# Building a helical binder against an arginine-rich strand face

The most distinctive residue at this site is a lone tryptophan, set on a strand among several arginines. It belongs to a gamma-glutamylcyclotransferase family protein from Alcanivoracaceae, and the binder is a 63-residue minibinder that lays two helices and a loop across it. Every structure and every outcome below came from a structure prediction model; nothing was measured in an assay.

Target sequence: MAFHRVFVYGTLLAGEANHHWLRGAPCLGAWRTPACYRLFSLGAYPVLVPGGRYAVEGEMYRVDEAGLALLDRLEDYPVDYLRRQLRTPFGPAWVYYQKQPPQGGRLLPHGNWRRVRARPTVGEPQ

Starting binder sequence: MKKTIAELYEEESYYEGKEALDLYLKLTGKSDDDVDSEAFMAFYEKQMDIFEKRFKEKYGLNQ

The predicted pose of the binder on its target:
Amino acid sequence: MAFHRVFVYGTLLAGEANHHWLRGAPCLGAWRTPACYRLFSLGAYPVLVPGGRYAVEGEMYRVDEAGLALLDRLEDYPVDYLRRQLRTPFGPAWVYYQKQPPQGGRLLPHGNWRRVRARPTVGEPQ
Amino acid sequence: MKKTIAELYEEESYYEGKEALDLYLKLTGKSDDDVDSEAFMAFYEKQMDIFEKRFKEKYGLNQ
């Protein structure tokens, strides 16, 4: 059975609104990316964009093929988000990202979604 | 506490990422605001190939 690593940095983090989509997948540990990314907030969720001077804080999870397919549905891959492999100390890992900064996004220089914690929302977070 | 391989990788790769971005901007003449994410990531992957070979040799991880 094939397994995947997925680096998450937003609503999938432990304690965040969409964490349950991981369905109890093991957490391999916390990780901070190299300082070559940008993280934007759209209020209810963040977007990672490669190519900036910032690190992004997150967590690494191990999922099976069904788990990855479930996350693809959550992220509406490949329409809303793309995914790519990152090199990590845990080995290659998937990350969901966008190619360009989102319209209306607020840059988070500290790269830590939990610090901003989404503004109060009444809708379903993404 | 002694550092794990994962902690050493995070520390050293952080620096490599910063260096890769700085070099990319110098070579292309682009500003921080004008980085093409896909072009940068292709460049970064080449830099990381070199880094990972050196990292594995440094810590005896070649098999």

The tryptophan is the target's Trp31. In the starting design, binder Glu10 lay against it, while Tyr14 covered the target's Arg32, Pro34, Ala35 and Ala55. On the second helix, binder Phe40 sat on the target's Cys36 and Gly51, and Asp49 and Glu52 both formed salt bridges with the target's Arg87. This design was the first reference.

## Step 1: Tyr9, Glu10, Phe40 and Glu52

Honestly, the mutant with phenylalanine in place of Tyr9, tryptophan in place of Glu10, methionine in place of Phe40 and phenylalanine in place of Glu52 looked like a step backward in the predictions. The reference stayed as it was. Tyr9 had rested on the target's Thr88 and Pro89, and Glu10 had also hydrogen-bonded to the backbone of Arg32. The variant's placement was too uncertain to compare contacts. Losing Glu52's negative charge opposite Arg87 may have contributed, but the four substitutions cannot be separated.

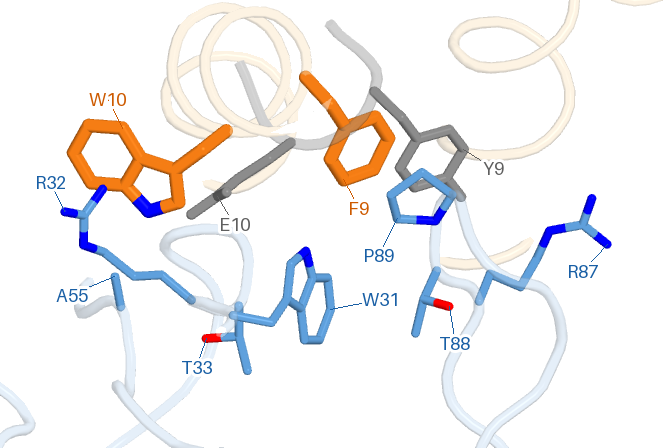
Phe9 and Trp10 (orange) over the old Tyr9 and Glu10 (gray), near the target's Trp31, Arg32, Thr88 and Pro89 (blue). Only one of the repeated predictions is pictured each time, with dashes for its possible hydrogen bonds; a bond that most other predictions lack is treated as absent in the text.

## Step 2: Asp49

Our model suggested that valine in place of Asp49, on the second helix, greatly enhanced recognition of the target. This variant became the reference. Asp49 had formed a salt bridge with the target's Arg87; Val49 only grazed that residue, and the hydrogen bond from Glu45's backbone to Arg87 went too. Elsewhere, Glu10 gained contact with Arg32, Glu38 gained contact with Tyr97, and the backbones of Tyr14 and the target's Ala35 became hydrogen-bonded. Glu52 still paired with Arg87, so the lost charge was perhaps redundant, though that alone does not explain so large a gain.

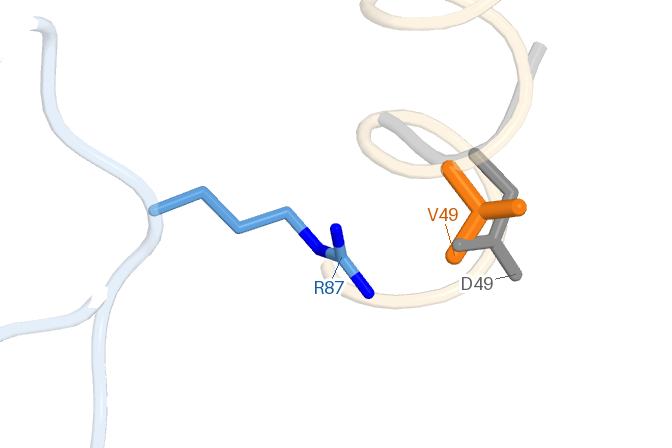
Valine in place of Asp49, beside the target's Arg87.

## Step 3: Ser13, Leu25, Glu38 and Met48

Our calculations indicated that alanine in place of Ser13, methionine in place of Leu25, isoleucine in place of Glu38 and leucine in place of Met48 together strongly disfavored complex formation. The reference was kept. In it, Ser13 and Leu25 made only light contact with the target's Pro34 and Arg53, and Met48 lay against Arg87. Glu38 did more: a salt bridge with Arg84, a hydrogen bond to Tyr97 and contact with Lys99. The variant gave no reliable placement. Isoleucine cannot pair with Arg84's charge, which is a likely part of the loss, but not a proven one.

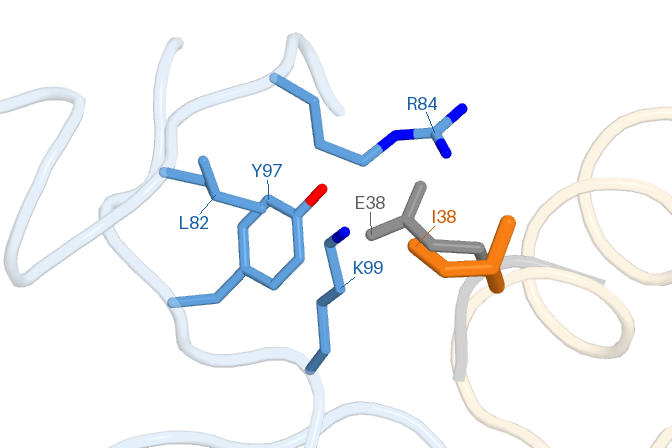
Isoleucine in place of Glu38, near the target's Leu82, Arg84, Tyr97 and Lys99.

## Step 4: Asp32

For the variant with tyrosine in place of Asp32, in the loop between the helices, predicted affinity came out at parity. The reference did not change. Asp32 had held the target's Arg53 through a salt bridge; Tyr32 gave that up and lay across Gly52 and Arg53 instead. The broader aromatic contact probably made up for the missing charge pair.

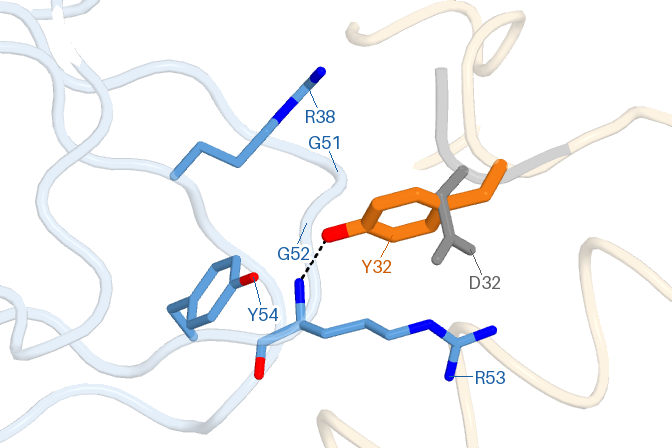
Tyrosine in place of Asp32, near the target's Arg38, Gly51, Gly52, Arg53 and Tyr54.

## Step 5: Lys18

Honestly, the mutant with glycine in place of Lys18, on the first helix, looked like a large step backward in the predictions, and the reference stood. Contacts do not explain it: both residues only brushed the target's Ala35. Glycine tends to loosen helices, so the harm may have lain in the binder's own fold.

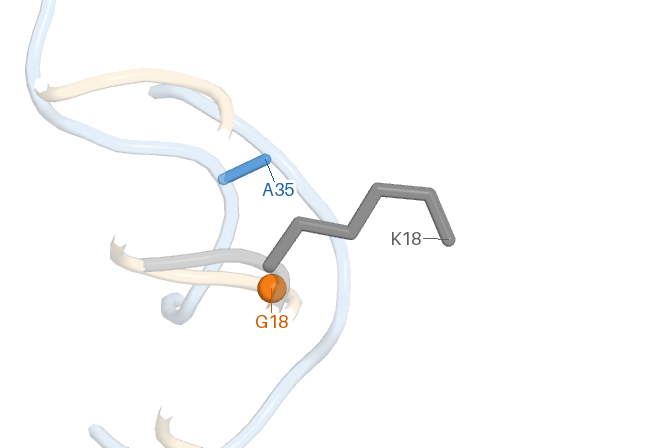
Glycine in place of Lys18, beside the target's Ala35.

## Step 6: Glu10 and Glu52

Our model suggested that aspartate in place of Glu10 and isoleucine in place of Glu52 together severely hindered recognition of the target. The reference was retained. Asp10 exchanged Glu10's contact with the target's Trp31 and Arg32 for a hydrogen bond to Trp31 and another from its own backbone to Arg32. Ile52 still lay on Arg87 but lost the salt bridge. Contacts from Glu38 to Tyr97 and from Met48 to Arg87 also vanished. An uncharged side chain facing Arg87 is a plausible weakness, but the pair was not tested apart.

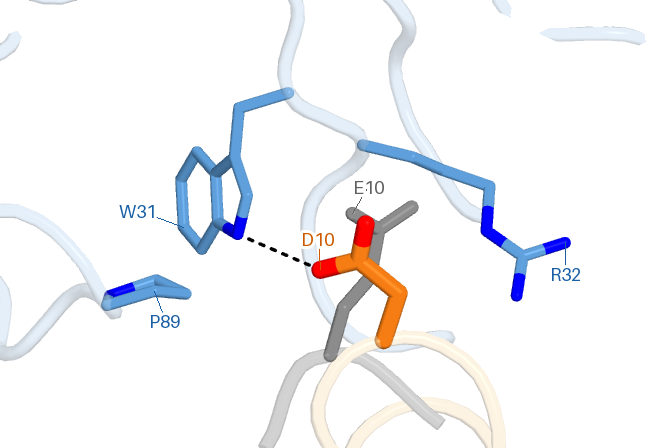
Aspartate in place of Glu10, near the target's Trp31, Arg32 and Pro89.

## Step 7: Tyr44

Our calculations indicated that phenylalanine in place of Tyr44, on the second helix, favored complex formation with the target. The variant became the new reference. Tyr44 had rested on the target's Cys36; Phe44 kept that contact and added Pro34, while Asp32 lost its packing, though not its salt bridge, with Arg53. A ring without a hydroxyl probably suits these weakly polar neighbors better.

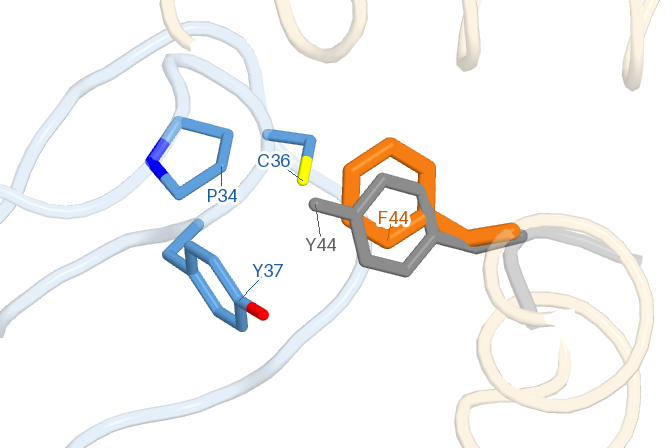
Phenylalanine in place of Tyr44, near the target's Pro34, Cys36 and Tyr37.

## Step 8: Phe40

For the variant with tyrosine in place of Phe40, predicted affinity showed a heavy loss. The reference was unchanged. The new ring still covered the target's Cys36 and Gly51, as Phe40 had, but Glu38 lost both its hydrogen bond to Tyr97 and its contact with that residue. The only chemical difference is a hydroxyl, so added polarity was probably unwelcome here.

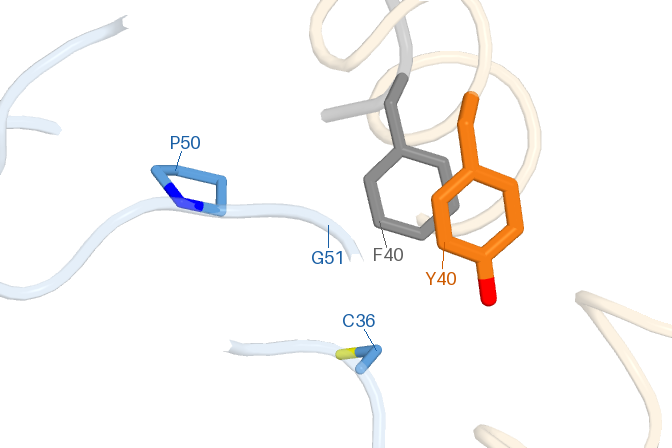
Tyrosine in place of Phe40, near the target's Cys36, Pro50 and Gly51.

## Step 9: Leu25, Glu38, Phe40 and Met48

Honestly, the mutant with tyrosine in place of Leu25, valine in place of Glu38, glutamine in place of Phe40 and phenylalanine in place of Met48 looked like a step backward in the predictions. The reference held. Val38 kept contact with the target's Lys99 but lost the salt bridge with Arg84 and the hydrogen bond to Tyr97. Gln40 replaced Phe40's packing with a hydrogen bond to the backbone of Gly51. Phe48 moved from Arg87 to Pro34, where Phe44 lost its contact, and Tyr25 added little at Gly52 and Arg53. Trading a charge and an aromatic ring for weaker substitutes probably hurt, in shares that remain unknown.

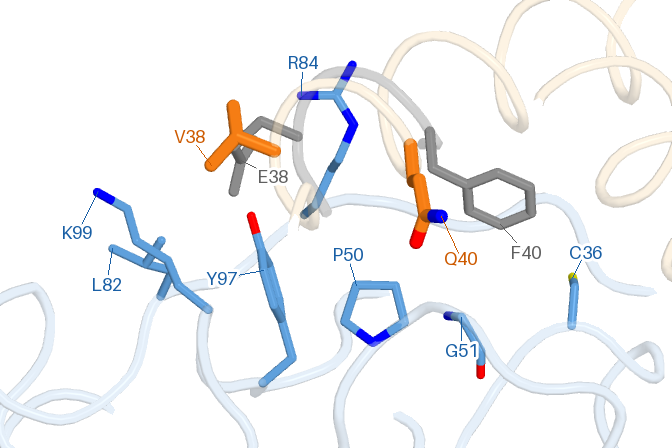
Val38 and Gln40 in place of Glu38 and Phe40, near the target's Cys36, Gly51, Arg84, Tyr97 and Lys99.

## Step 10: Ser13 and Phe40

Our model suggested that phenylalanine in place of Ser13 and alanine in place of Phe40 together badly hindered recognition of the target. The reference stayed in place. Ser13 had lightly touched the target's Pro34, and Phe40 had covered Cys36 and Gly51. No dependable placement emerged for the variant. Alanine is too small to replace a phenylalanine ring, which may be part of the reason.

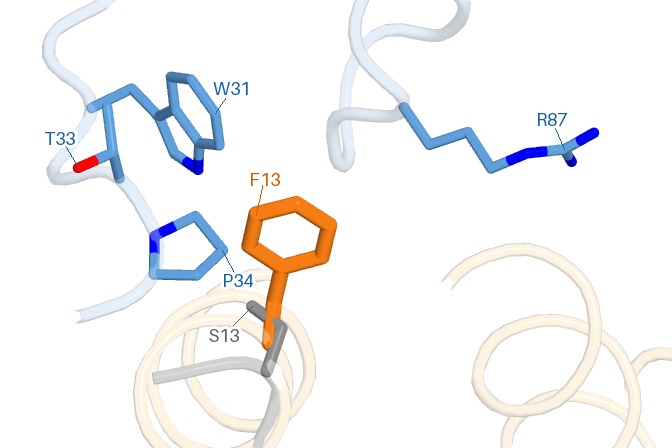
Phenylalanine in place of Ser13, laid onto the earlier design's pose near the target's Trp31, Thr33, Pro34 and Arg87.

## Step 11: Tyr14

Our calculations indicated that glutamate in place of Tyr14, on the first helix, disfavored complex formation with the target. The reference was not replaced. Glu14 gained a salt bridge with the target's Arg32, but lost Tyr14's packing on Ala35 and Ala55 and the backbone hydrogen bond with Ala35. The new charge pair apparently did not repay the loss of the aromatic ring.

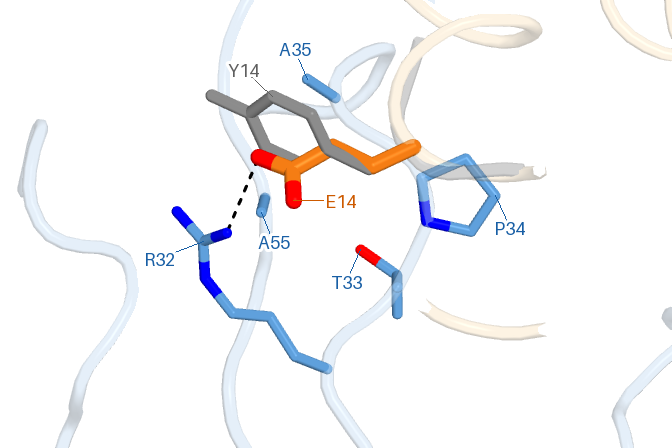
Glutamate in place of Tyr14, near the target's Arg32, Thr33, Pro34, Ala35 and Ala55.

## Step 12: Phe40

For the variant with arginine in place of Phe40, predicted affinity fell sharply, and the reference remained. Arg40 hydrogen-bonded to the backbone of the target's Gly51 and lay against it, but left Cys36. Ser37 lost its hydrogen bond to the backbone of Pro50 and its packing on Lys99, and Glu38 lost its hydrogen bond to Tyr97. A charged side chain was probably a poor substitute for a nonpolar ring.

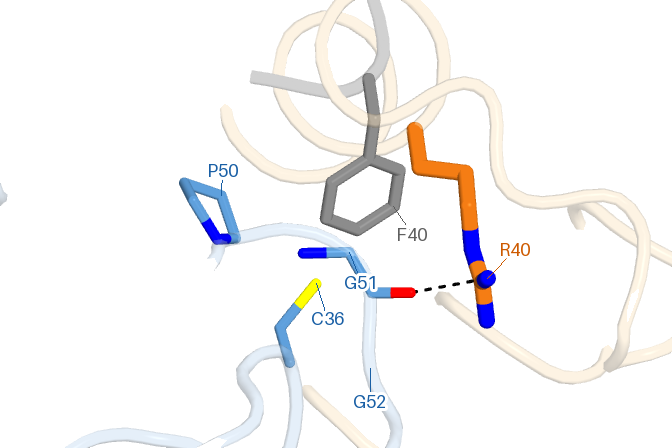
Arginine in place of Phe40, near the target's Cys36, Pro50, Gly51 and Gly52.

## Step 13: Ser31 and Ala42

Honestly, the mutant with threonine in place of Ser31 and aspartate in place of Ala42 looked like an improvement in the predictions, and it became the reference. Residue 31, in the loop, had no steady target contact before or after. On the second helix, Ala42 had none either, but Asp42 formed a salt bridge with the target's Arg84. That opposite-charge pairing is the likelier source of the gain, although the two were not separated.

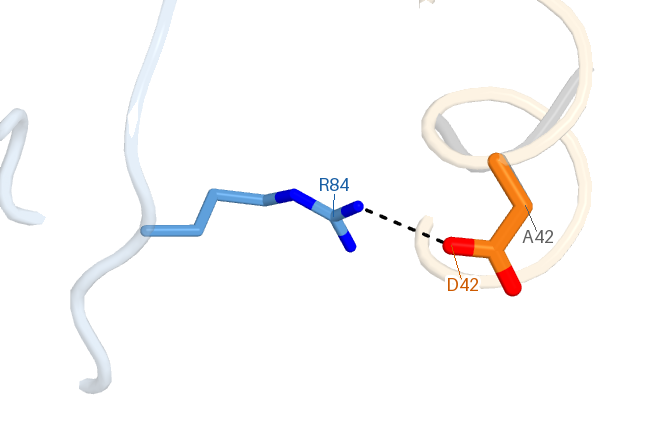
Aspartate in place of Ala42, beside the target's Arg84.

## Step 14: Tyr14, Asp22, Ser37 and Glu52

Our model suggested that lysine in place of Tyr14, asparagine in place of Asp22, asparagine in place of Ser37 and alanine in place of Glu52 together severely hindered recognition of the target. The reference was kept. Lys14 merely skimmed the target's Pro34 and Ala35. Asn22 exchanged a salt bridge with Arg53 for a hydrogen bond, Asn37 kept its bonds to the backbones of Pro50 and Lys99, and Ala52 lost the salt bridge with Arg87. Glu45 newly hydrogen-bonded to Arg87's backbone, without rescuing the design. Removing negative charge opposite arginines probably contributed.

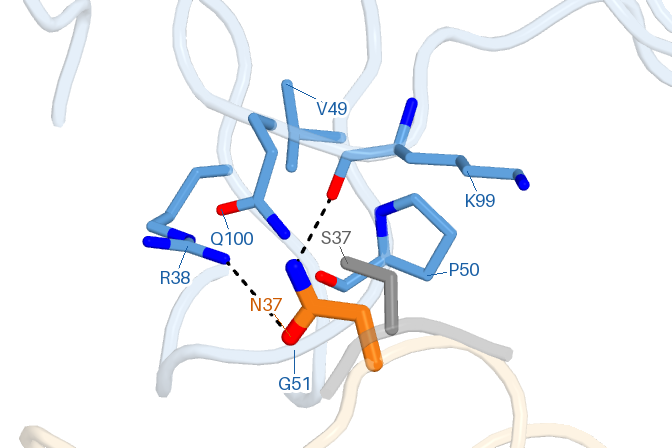
Asparagine in place of Ser37, near the target's Arg38, Val49, Pro50, Gly51, Lys99 and Gln100.

## Step 15: Ala6, Leu21, Asp22 and Met41

Our calculations indicated that lysine in place of Ala6, isoleucine in place of Leu21, glutamate in place of Asp22 and leucine in place of Met41 together favored complex formation. This became the reference. Lys6 settled on the target's Pro89 and Phe90, where alanine had scarcely reached. Ile21 gave up Gly52 and Arg53 for Cys36 while keeping Gly51; Glu22 lost its salt bridge with Arg53; Leu41 kept Pro50 and Arg84 but exchanged Tyr37 for Tyr97. Lysine's longer side chain may have helped, but the gain belongs to the group.

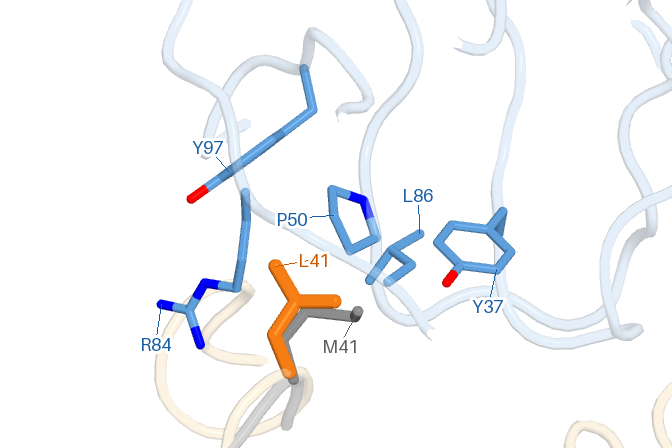
Leucine in place of Met41, near the target's Tyr37, Pro50, Arg84, Leu86 and Tyr97.

## Step 16: Tyr14 and Glu52

For the variant with glutamine in place of Tyr14 and tyrosine in place of Glu52, predicted affinity dropped steeply. The reference stood. Gln14 reached the target's Arg32 and Pro34 and hydrogen-bonded to the backbone of Thr33, but abandoned Ala35 and Ala55. Tyr52 made no lasting contact, so the salt bridge with Arg87 was gone. Losing that charge pair probably mattered, though its share is unknown.

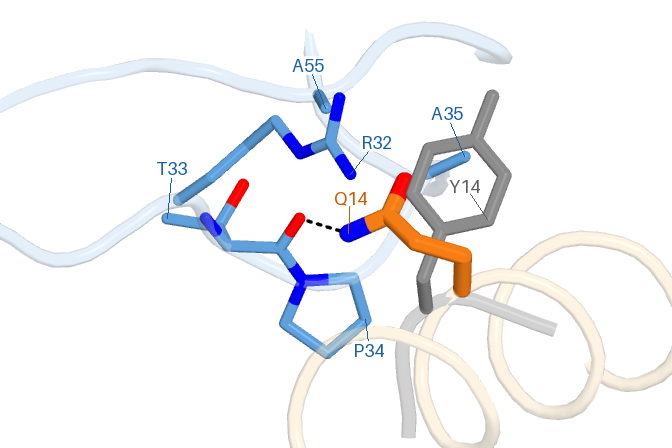
Glutamine in place of Tyr14, near the target's Arg32, Thr33, Pro34, Ala35 and Ala55.

## Step 17: Ser37

Honestly, the mutant with valine in place of Ser37, on the second helix, looked like a wash in the predictions, so the reference was not replaced. Val37 lost the hydrogen bonds to the backbones of the target's Pro50 and Lys99, kept contact with both residues and added Tyr97, while Val35 left Gly51. Extra nonpolar contact probably offset the lost hydrogen bonds.

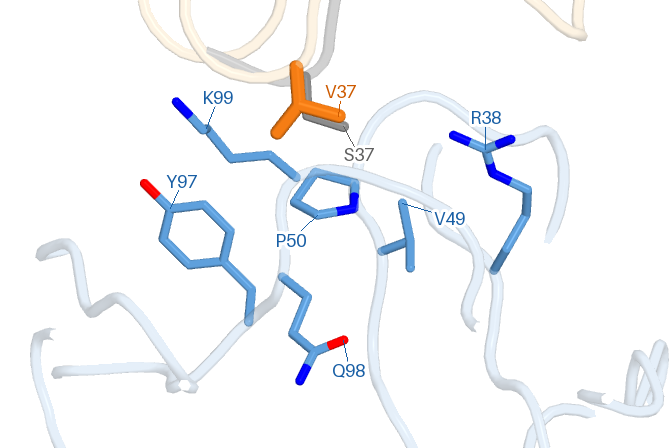
Valine in place of Ser37, near the target's Pro50, Tyr97, Gln98 and Lys99.

## The best design

The best design was the reference set at step 15, predicted to be far better than the starting one. It carried Lys6, Ile21, Glu22, Thr31, Leu41, Asp42, Phe44 and Val49.

Best binder sequence: MKKTIKELYEEESYYEGKEAIELYLKLTGKTDDDVDSEAFLDFFEKQMVIFEKRFKEKYGLNQ

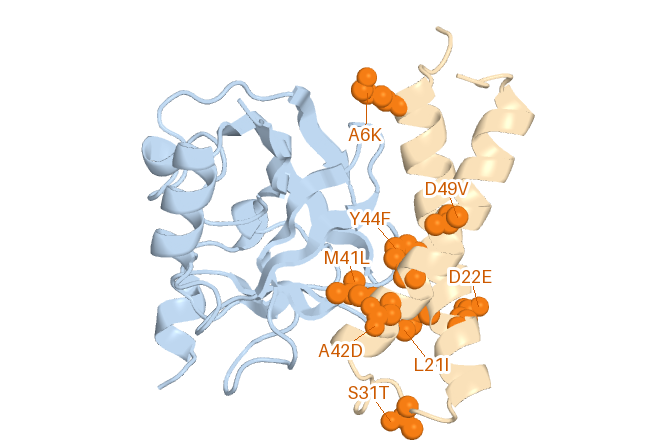
The whole complex, with the target in pale blue, the binder in pale orange and the side chains that differ from the start as orange spheres.

## What this target wants from a binder

The predictions favor a nonpolar aromatic core flanked by well-placed acids. Position 40 should stay phenylalanine: tyrosine and arginine each failed there alone, and methionine, glutamine and alanine failed in company. Phenylalanine also suits position 44, beside the target's Pro34 and Cys36. Position 14 favors tyrosine over Ala35 and Ala55; glutamate was worse alone, and lysine and glutamine sat in losing groups.

Acids are favored at 38 and 42, facing Arg84, and at 52, facing Arg87. The support is less direct, because every replacement at 38 and 52 was tested in a group, and Asp42 arrived with a silent partner. More acid is not always better, as valine at 49 shows. Glu10 is also best left alone, with the same doubt about grouped tests.

Positions 32 and 37 look tolerant: tyrosine and valine, respectively, were predicted to be no worse. Lysine at 6, isoleucine at 21, glutamate at 22 and leucine at 41 are supported only as a set. Avoid glycine at 18, and avoid polar or shrunken replacements for the central ring at 40.